The target is an AlpA family transcriptional regulator from Pseudomonadota. Its site combines an N-terminal patch of aromatic and basic side chains, part of a central helix and a largely nonpolar face of the helical C-terminal region.

Target sequence: MKLIDRKALCAKVPLSDRWILKLESIGRFPKRIVLSPRRVAWDEAEIDAWIESRRQANEKAAAPLASASIRMASGMVSTAIAEL

Starting minibinder, 69 residues: GRARRRAKRRIRRIARRTVHLMLRQGITNISDSTIIDAAFAVANQLGRPDLVSFALDAFEREVAEARRQ

Predicted complex (target, then binder):
Amino acid sequence: MKLIDRKALCAKVPLSDRWILKLESIGRFPKRIVLSPRRVAWDEAEIDAWIESRRQANEKAAAPLASASIRMASGMVSTAIAEL
Amino acid sequence: GRARRRAKRRIRRIARRTVHLMLRQGITNISDSTIIDAAFAVANQLGRPDLVSFALDAFEREVAEARRQ
């Protein structure tokens, strides 16, 4: 298991700290690993898998049954793009 | 640069239009989960995954504006 810190995480994932925390809080991002009271890390393999899952979601606009929300949002975004 | 600024302007316009479409469809309680899904969709459909945080902020702003009205 290879752990990466926040600096290395930010190099791999273009998300602000605020959004990383929010995504983790709703179960949409890999959970941090607390190494000590002021030191956290992430499992790099989990982060790489999360990145791959985002790429696959993009390639398959009609996501599996897990999220009607993703299908609705994607369809409305597509409509908005077409109207611009 | 110039391309990045153009992509950001486009994302703001898409976010505004998308939120207006949601309201027109009767979706008035736009949750954080919906904001997240829409922002990722914009970033992915524009081929700009590097701008997903900007898209998230743009959607959050548009939803807040809509609630104020």
């Amino acid at each position: 298991m290879k752990l990466i810190d926040r600096k290395a995480l930010c190099a791999k994932v273009p998300l602000s700290d605020r959004w990383i925390l929010k995504l983790e809080s709703i179960g949409r991002f890999p959970k941090r690993i607390v190494l000590s009271p002021r030191r956290v890390a992430w499992d790099e393999a989990e982060i790489d898998a999360w990145i791959e899952s985002r790429r696959q979601a993009n390639e398959k606009a009609a996501a599996p049954l897990a999220s009607a929300s993703i299908r609705m949002a994607s369809g409305m975004v597509s409509t908005a793009i077409a109207e611009l | 640069g110039r391309a990045r600024r153009r992509a950001k302007r486009r994302i703001r316009r898409i976010a505004r239009r998308t939120v207006h479409l949601m309201l027109r469809q009767g979706i008035t309680n736009i949750s954080d989960s919906t904001i997240i899904d829409a922002a990722f969709a914009v970033a992915n459909q524009l081929g700009r995954p590097d701008l997903v945080s900007f898209a998230l902020d743009a959607f959050e702003r548009e939803v807040a504006e809509a609630r104020r009205q």

All structures and outcomes here come from computational prediction, and none has been measured in an experiment.

In the starting model, binder helix 1 lies along the target's C-terminal region from Met76 to Leu84. Helix 2 spans the site, reaching target Arg28, Trp50 and Val77, while helix 3 covers target Trp19 and pairs acidic side chains with Arg18 and Lys22. Each step is compared with the baseline, the best design up to that point.

The first step, M22F in helix 1, is predicted to leave binding essentially unchanged. Binder Met22 rests against target Met76, and the phenyl ring reaches Met72 as well. Flexible methionines accommodate aromatic rings well, but the wider contact brings no clear benefit alone, and the starting design remains the baseline.

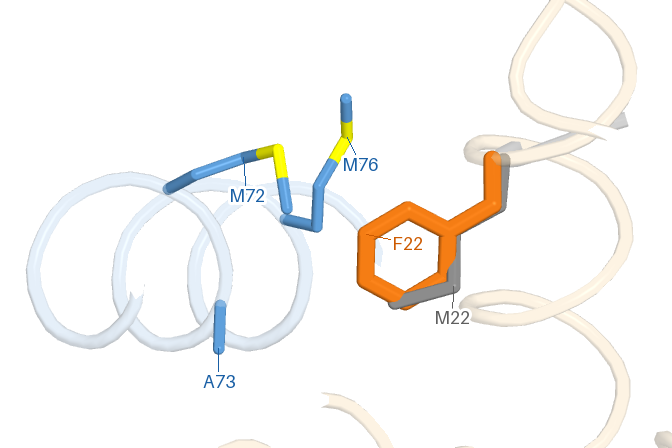
M22F beside target Met72, Ala73 and Met76, with the old side chain in gray, the new one in orange and target residues in blue. Only one of the repeated predictions is pictured each time, with dashes for its possible hydrogen bonds; the discussion ignores those that don't recur across predictions.

Pairing R10Q in helix 1 with L46M in helix 2 also has little effect on predicted binding. Both original side chains only graze target Ile81, and neither replacement holds a steady contact. These positions appear peripheral, and neither mutation is kept.

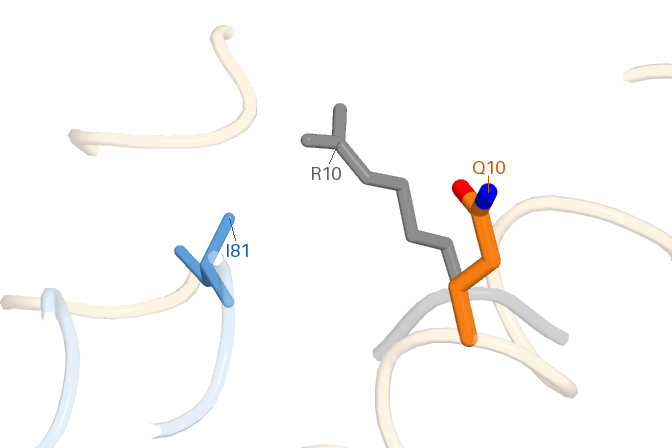
R10Q shown with target Ile81.

Together, S53M and E60I in helix 3 are predicted to diminish binding sharply. In the baseline, binder Ser53 hydrogen-bonds to the target backbone at Pro14 and Ser16, while binder Glu60 forms salt bridges with target Arg18 and Lys22 and leans on Trp19. Nonpolar replacements cannot supply those polar interactions, a plausible cause of the loss. The variant cannot be placed reliably on the target, however, and neither mutation can be blamed separately. Both are discarded.

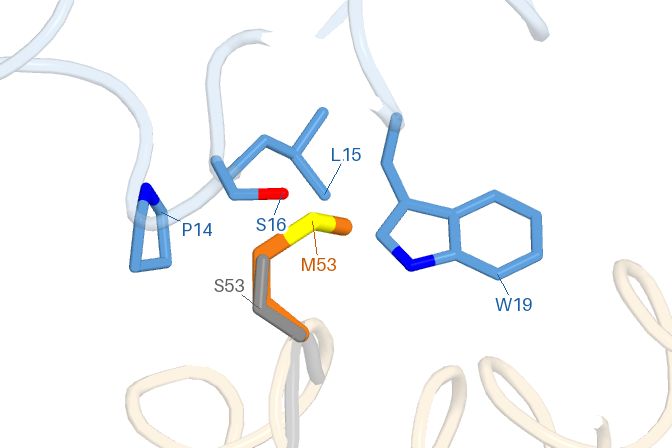
S53M, overlaid on the earlier design's pose, with target Pro14, Leu15, Ser16 and Trp19.

Combining M22F with I36V in helix 2 is predicted to boost binding. Binder Phe22 again spans target Met72 and Met76. At binder position 36, isoleucine touches target Trp19 and Leu23, whereas the shorter valine touches Leu23 and Ile26; binder Ser33 also loses its hydrogen bond to target Arg28. Since M22F alone is neutral, valine seems to make the difference, perhaps through an easier fit, though it may need Phe22 to do so. Both mutations enter the baseline.

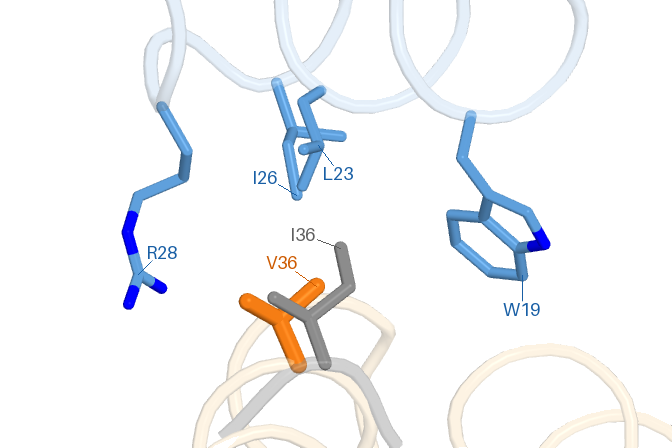
I36V among target Trp19, Leu23, Ile26 and Arg28.

With D32E in helix 2 and L56F in helix 3, predicted binding stays about level. Binder Glu32 preserves the aspartate's packing and salt bridge with target Lys22, and binder Phe56 extends the leucine's contact with target Trp19 to Leu23. Binder Ser33 regains its hydrogen bond to target Arg28, while binder Ser53 loses its bond to the target's Pro14 backbone. These changes may offset each other, and the baseline stands.

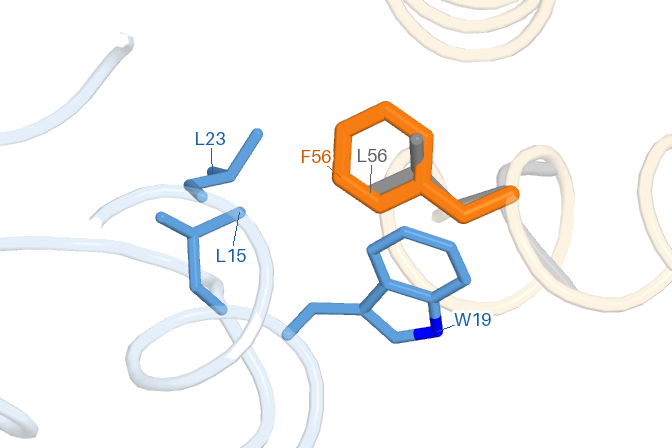
L56F, made alongside D32E, with target Leu15, Trp19 and Leu23.

L56F alone likewise makes no appreciable difference to predicted binding. The ring again covers target Trp19 and Leu23, where leucine reaches only Trp19. Either large hydrophobic side chain seems adequate in this background, so the binder keeps Leu56.

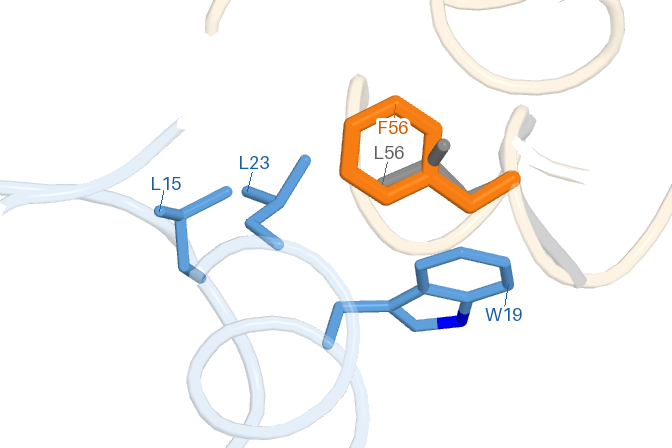
L56F as a single mutation, with target Leu15, Trp19 and Leu23.

The next step joins F22L in helix 1 to F40V in helix 2 and is predicted to diminish binding greatly. Binder Leu22 retains contact with target Met72 and Met76. In contrast, binder Val40 loses the hold that Phe40 has on target Trp50 and Arg54, whose flat indole and guanidinium groups suit an aromatic partner. New contacts from binder Ile35 and Val36 to target Trp19, and from binder Ser33 to target Arg28, do not compensate. Losing Phe40 is the likelier cause, although no variant isolates it, and the pair is dropped.

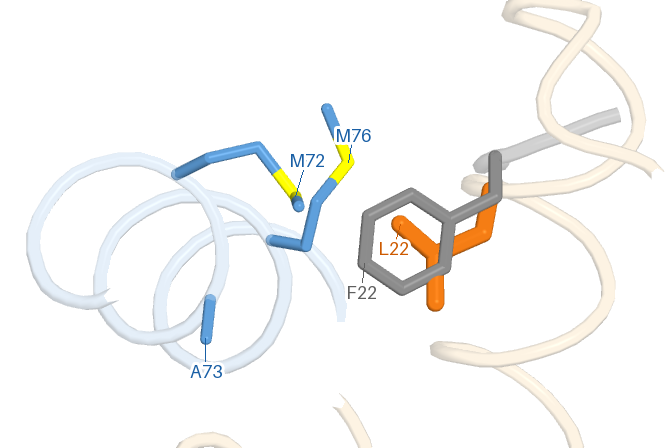
F22L next to target Met72, Ala73 and Met76.

R17L in helix 1 is predicted to be neutral for binding. Binder Arg17 lies against target Ala80 and forms a salt bridge with Glu83; leucine gives up the charge pair but packs against Ala80, Glu83 and Leu84. The added packing may balance the lost bridge, and arginine stays.

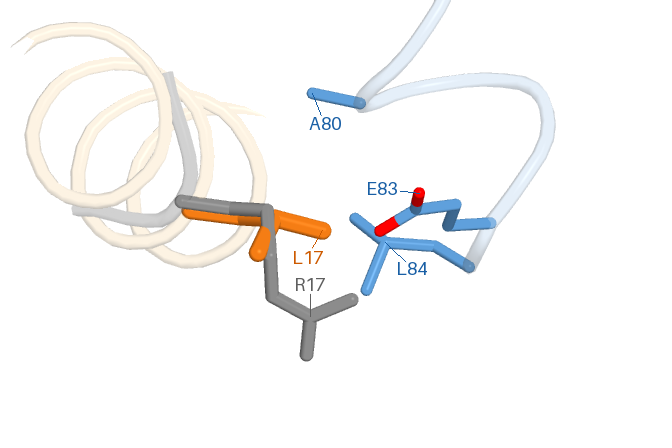
R17L facing target Ala80, Glu83 and Leu84.

Predicted binding hardly moves with N44H in helix 2. Like the asparagine, histidine sits against target Asn58, and it adds a hydrogen bond to that residue's backbone. Such a bond may gain little if it merely replaces one to water. The mutation is not retained.

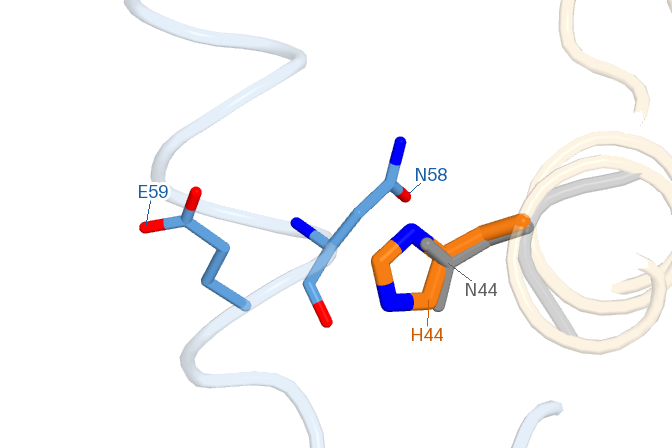
N44H near target Asn58 and Glu59.

I27V, in the loop after helix 1, and V42T, in helix 2, together leave predicted binding much as it is. Binder Ile27 meets target Met72 and binder Val42 meets target Val77, but the shorter valine and more polar threonine only brush those partners. Looser packing at these spots appears tolerable, and the baseline is unchanged.

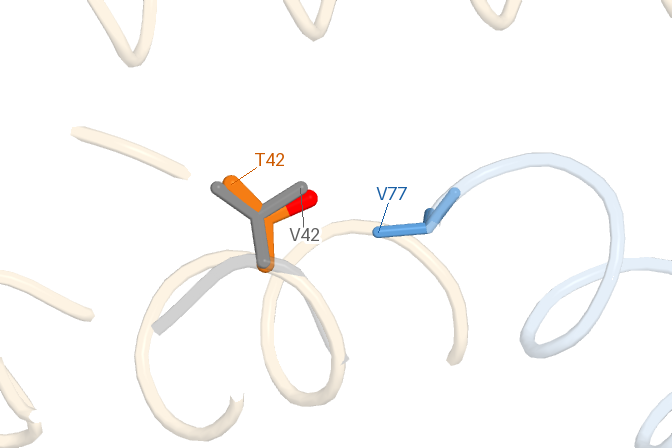
V42T opposite target Val77.

R10K in helix 1 neither boosts nor diminishes binding noticeably in the prediction. Arginine skims target Ile81, while lysine keeps the positive charge and settles against target Leu84. As with the earlier glutamine, this edge position seems to matter little, and the binder keeps Arg10.

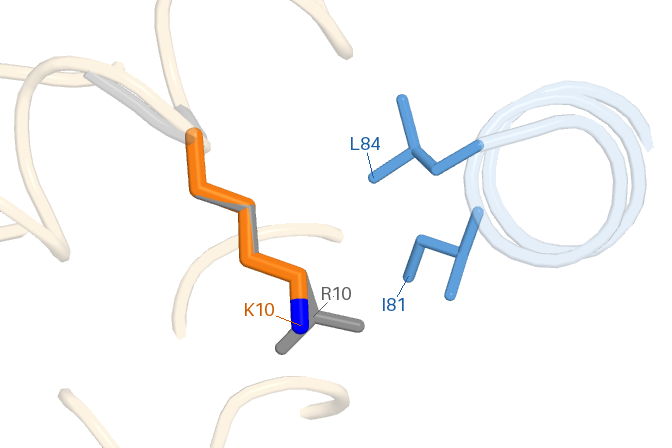
R10K with target Ile81 and Leu84.

For D50I, in the loop before helix 3, the prediction is again no real change in binding. Aspartate and isoleucine both make only glancing contact with target Pro14, so the added hydrophobic surface probably finds little to cover. The mutation is set aside.

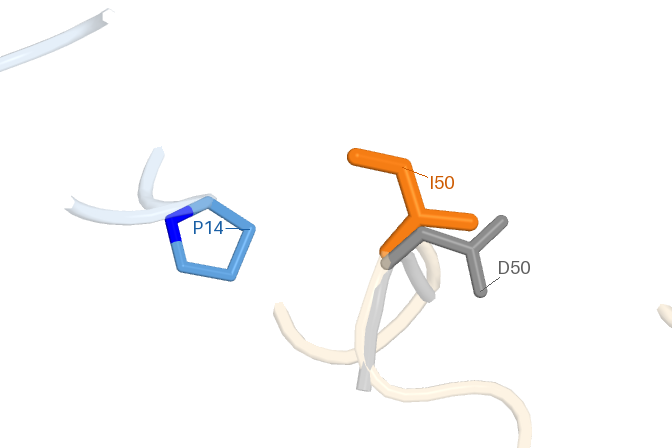
D50I beside target Pro14.

T18F in helix 1 is predicted to diminish binding. Both side chains contact target Met76 and Val77, but with the ring present, binder Gln25 loses Met76 and binder Arg24 gains a salt bridge to target Glu83. This rearrangement suggests that the extra bulk shifts how the two helices meet. The compact threonine remains.

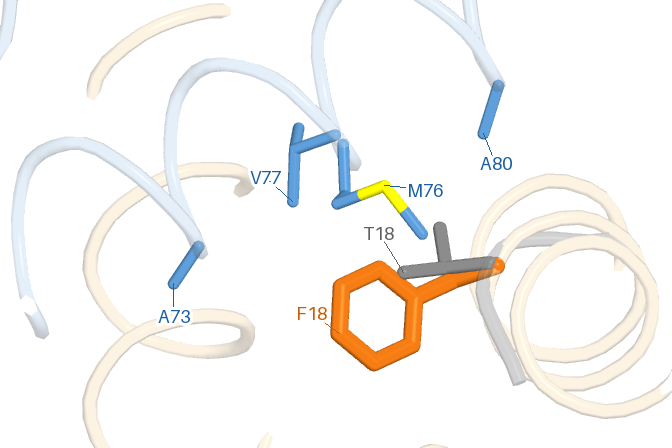
T18F against target Ala73, Met76, Val77 and Ala80.

Q25N in helix 1, made together with L56F, is predicted to boost binding. Binder Asn25 keeps the glutamine's contact with target Met76 using a shorter side chain, and binder Phe56 adds target Leu23 to its Trp19 contact. L56F alone is neutral on the same baseline, which points to Q25N or to the combination, although the contacts do not show why the shorter amide helps. Both mutations are carried forward.

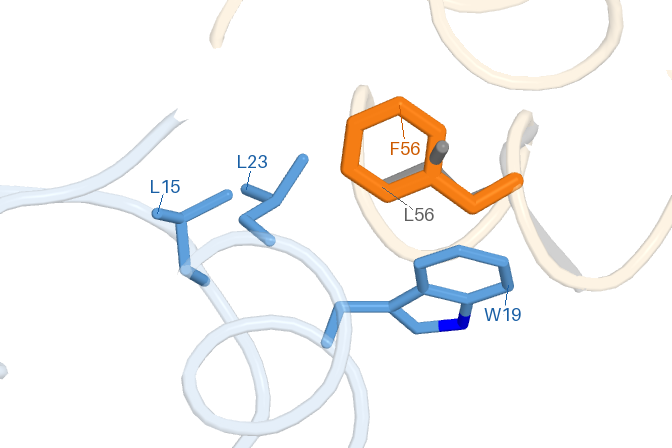
L56F, made alongside Q25N, with target Leu15, Trp19 and Leu23.

On this baseline, D32E is predicted to diminish binding. Binder Glu32 keeps the salt bridge to target Lys22 but loses the aspartate's packing against it, and binder Glu60 gains a bridge to the same lysine. In the earlier, neutral pairing with L56F, glutamate preserves that packing, so the cost of the longer side chain may depend on the surrounding design. The binder retains Asp32.

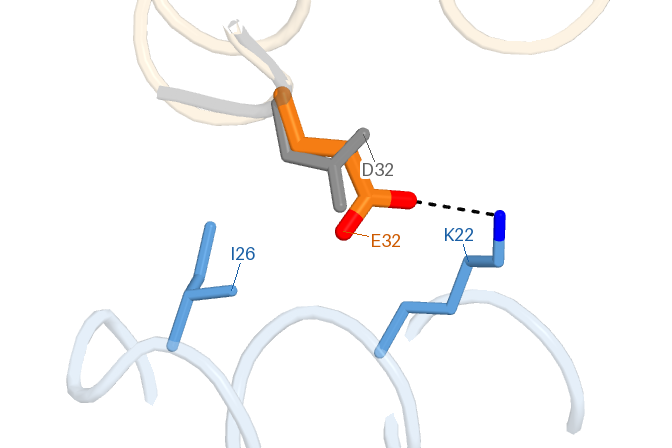
D32E near target Lys22 and Ile26.

A boost in binding is predicted for A39G in helix 2. Neither alanine nor glycine makes steady contact with the target, and packing is lost between binder Asp32 and target Lys22 and between binder Phe56 and target Leu23. The contacts therefore do not explain the gain. Glycine usually destabilizes a helix, but removing the methyl group might let the binder's helices settle differently. The mutation joins the baseline.

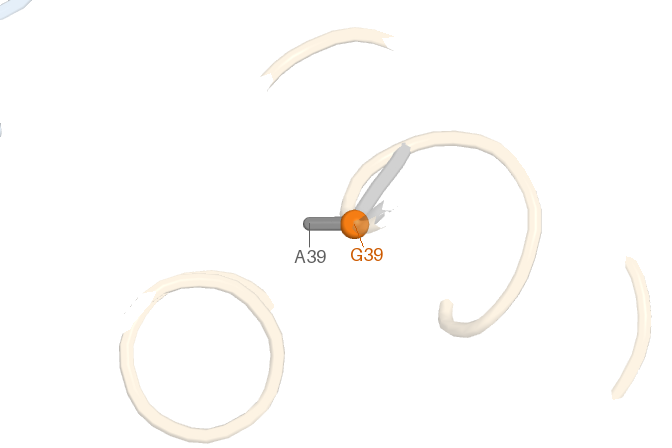
A39G in the binder, with no target residue close enough to be drawn.

A38L in helix 2 and F56A in helix 3 are together predicted to diminish binding severely. Binder Ala38 lightly touches target Ala73 and Val77, whereas leucine presses on Ala73; binder Ala56 still meets target Trp19, but offers far less surface than the ring. Binder Arg13, Thr18 and Phe22 lose target Leu84, Val77 and Ala73, respectively, while other contacts form at target Trp19 and Glu83. Crowding at position 38, poorer coverage of the tryptophan or both could be responsible. Neither mutation is kept.

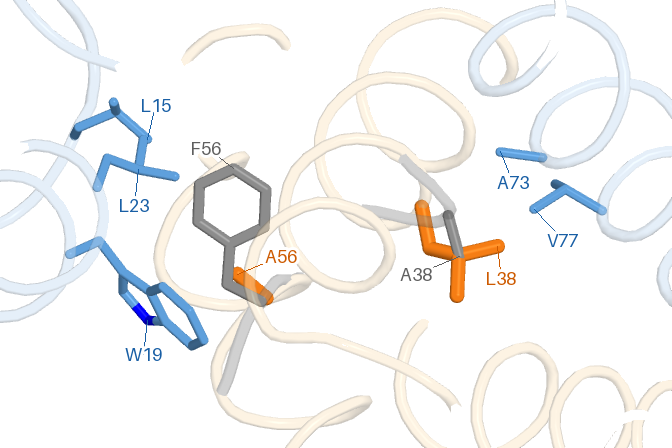
F56A and A38L with target Leu15, Trp19, Leu23, Ala73 and Val77.

The best design overall carries M22F, Q25N, I36V, A39G and L56F. It is predicted to bind far better than the starting design, and its interface is modelled with confidence.

Final sequence: GRARRRAKRRIRRIARRTVHLFLRNGITNISDSTIVDAGFAVANQLGRPDLVSFAFDAFEREVAEARRQ

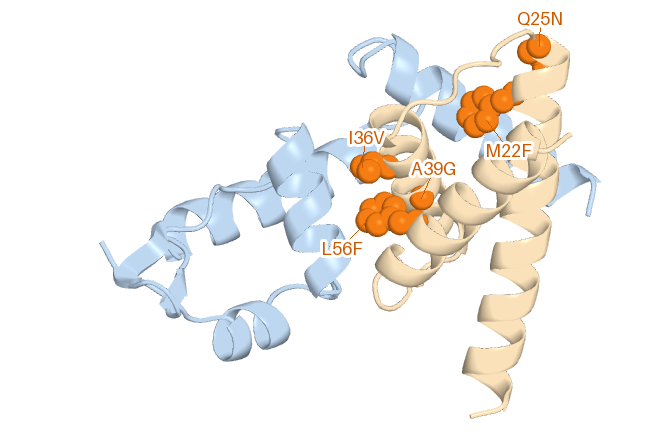
The whole final complex, with the target in pale blue, the binder in pale orange and side chains that differ from the start as orange spheres.

Along the target's Met72 to Leu84 stretch, the predictions favor a mostly nonpolar binder face built from Ile14, Leu21, Phe22 and Ala41, with compact Thr18 and Asn25 beside target Met76 and binder Gln45 hydrogen-bonding to target Ser74 and Ser78. Elsewhere they favor an aromatic ring at binder position 40 against target Trp50 and Arg54, valine at 36 against target Leu23, and a large hydrophobic residue at 56 over target Trp19. Glycine is favored at 39 for reasons that remain unclear.

The preferred polar arrangement places binder Asp32, Asp37, Asp57 and Glu60 opposite the target's basic Arg18, Lys22 and Arg28, with binder Ser53 bonding to the target backbone. Binder positions 10, 17, 44 and 50 tolerate the substitutions tried. The predictions argue against bulk at 18 and, in the later background, a longer acid at 32. On the less certain evidence of paired mutations, they also disfavor enlarging 38, shrinking 40 or 56 to a small side chain, and making 53 and 60 nonpolar.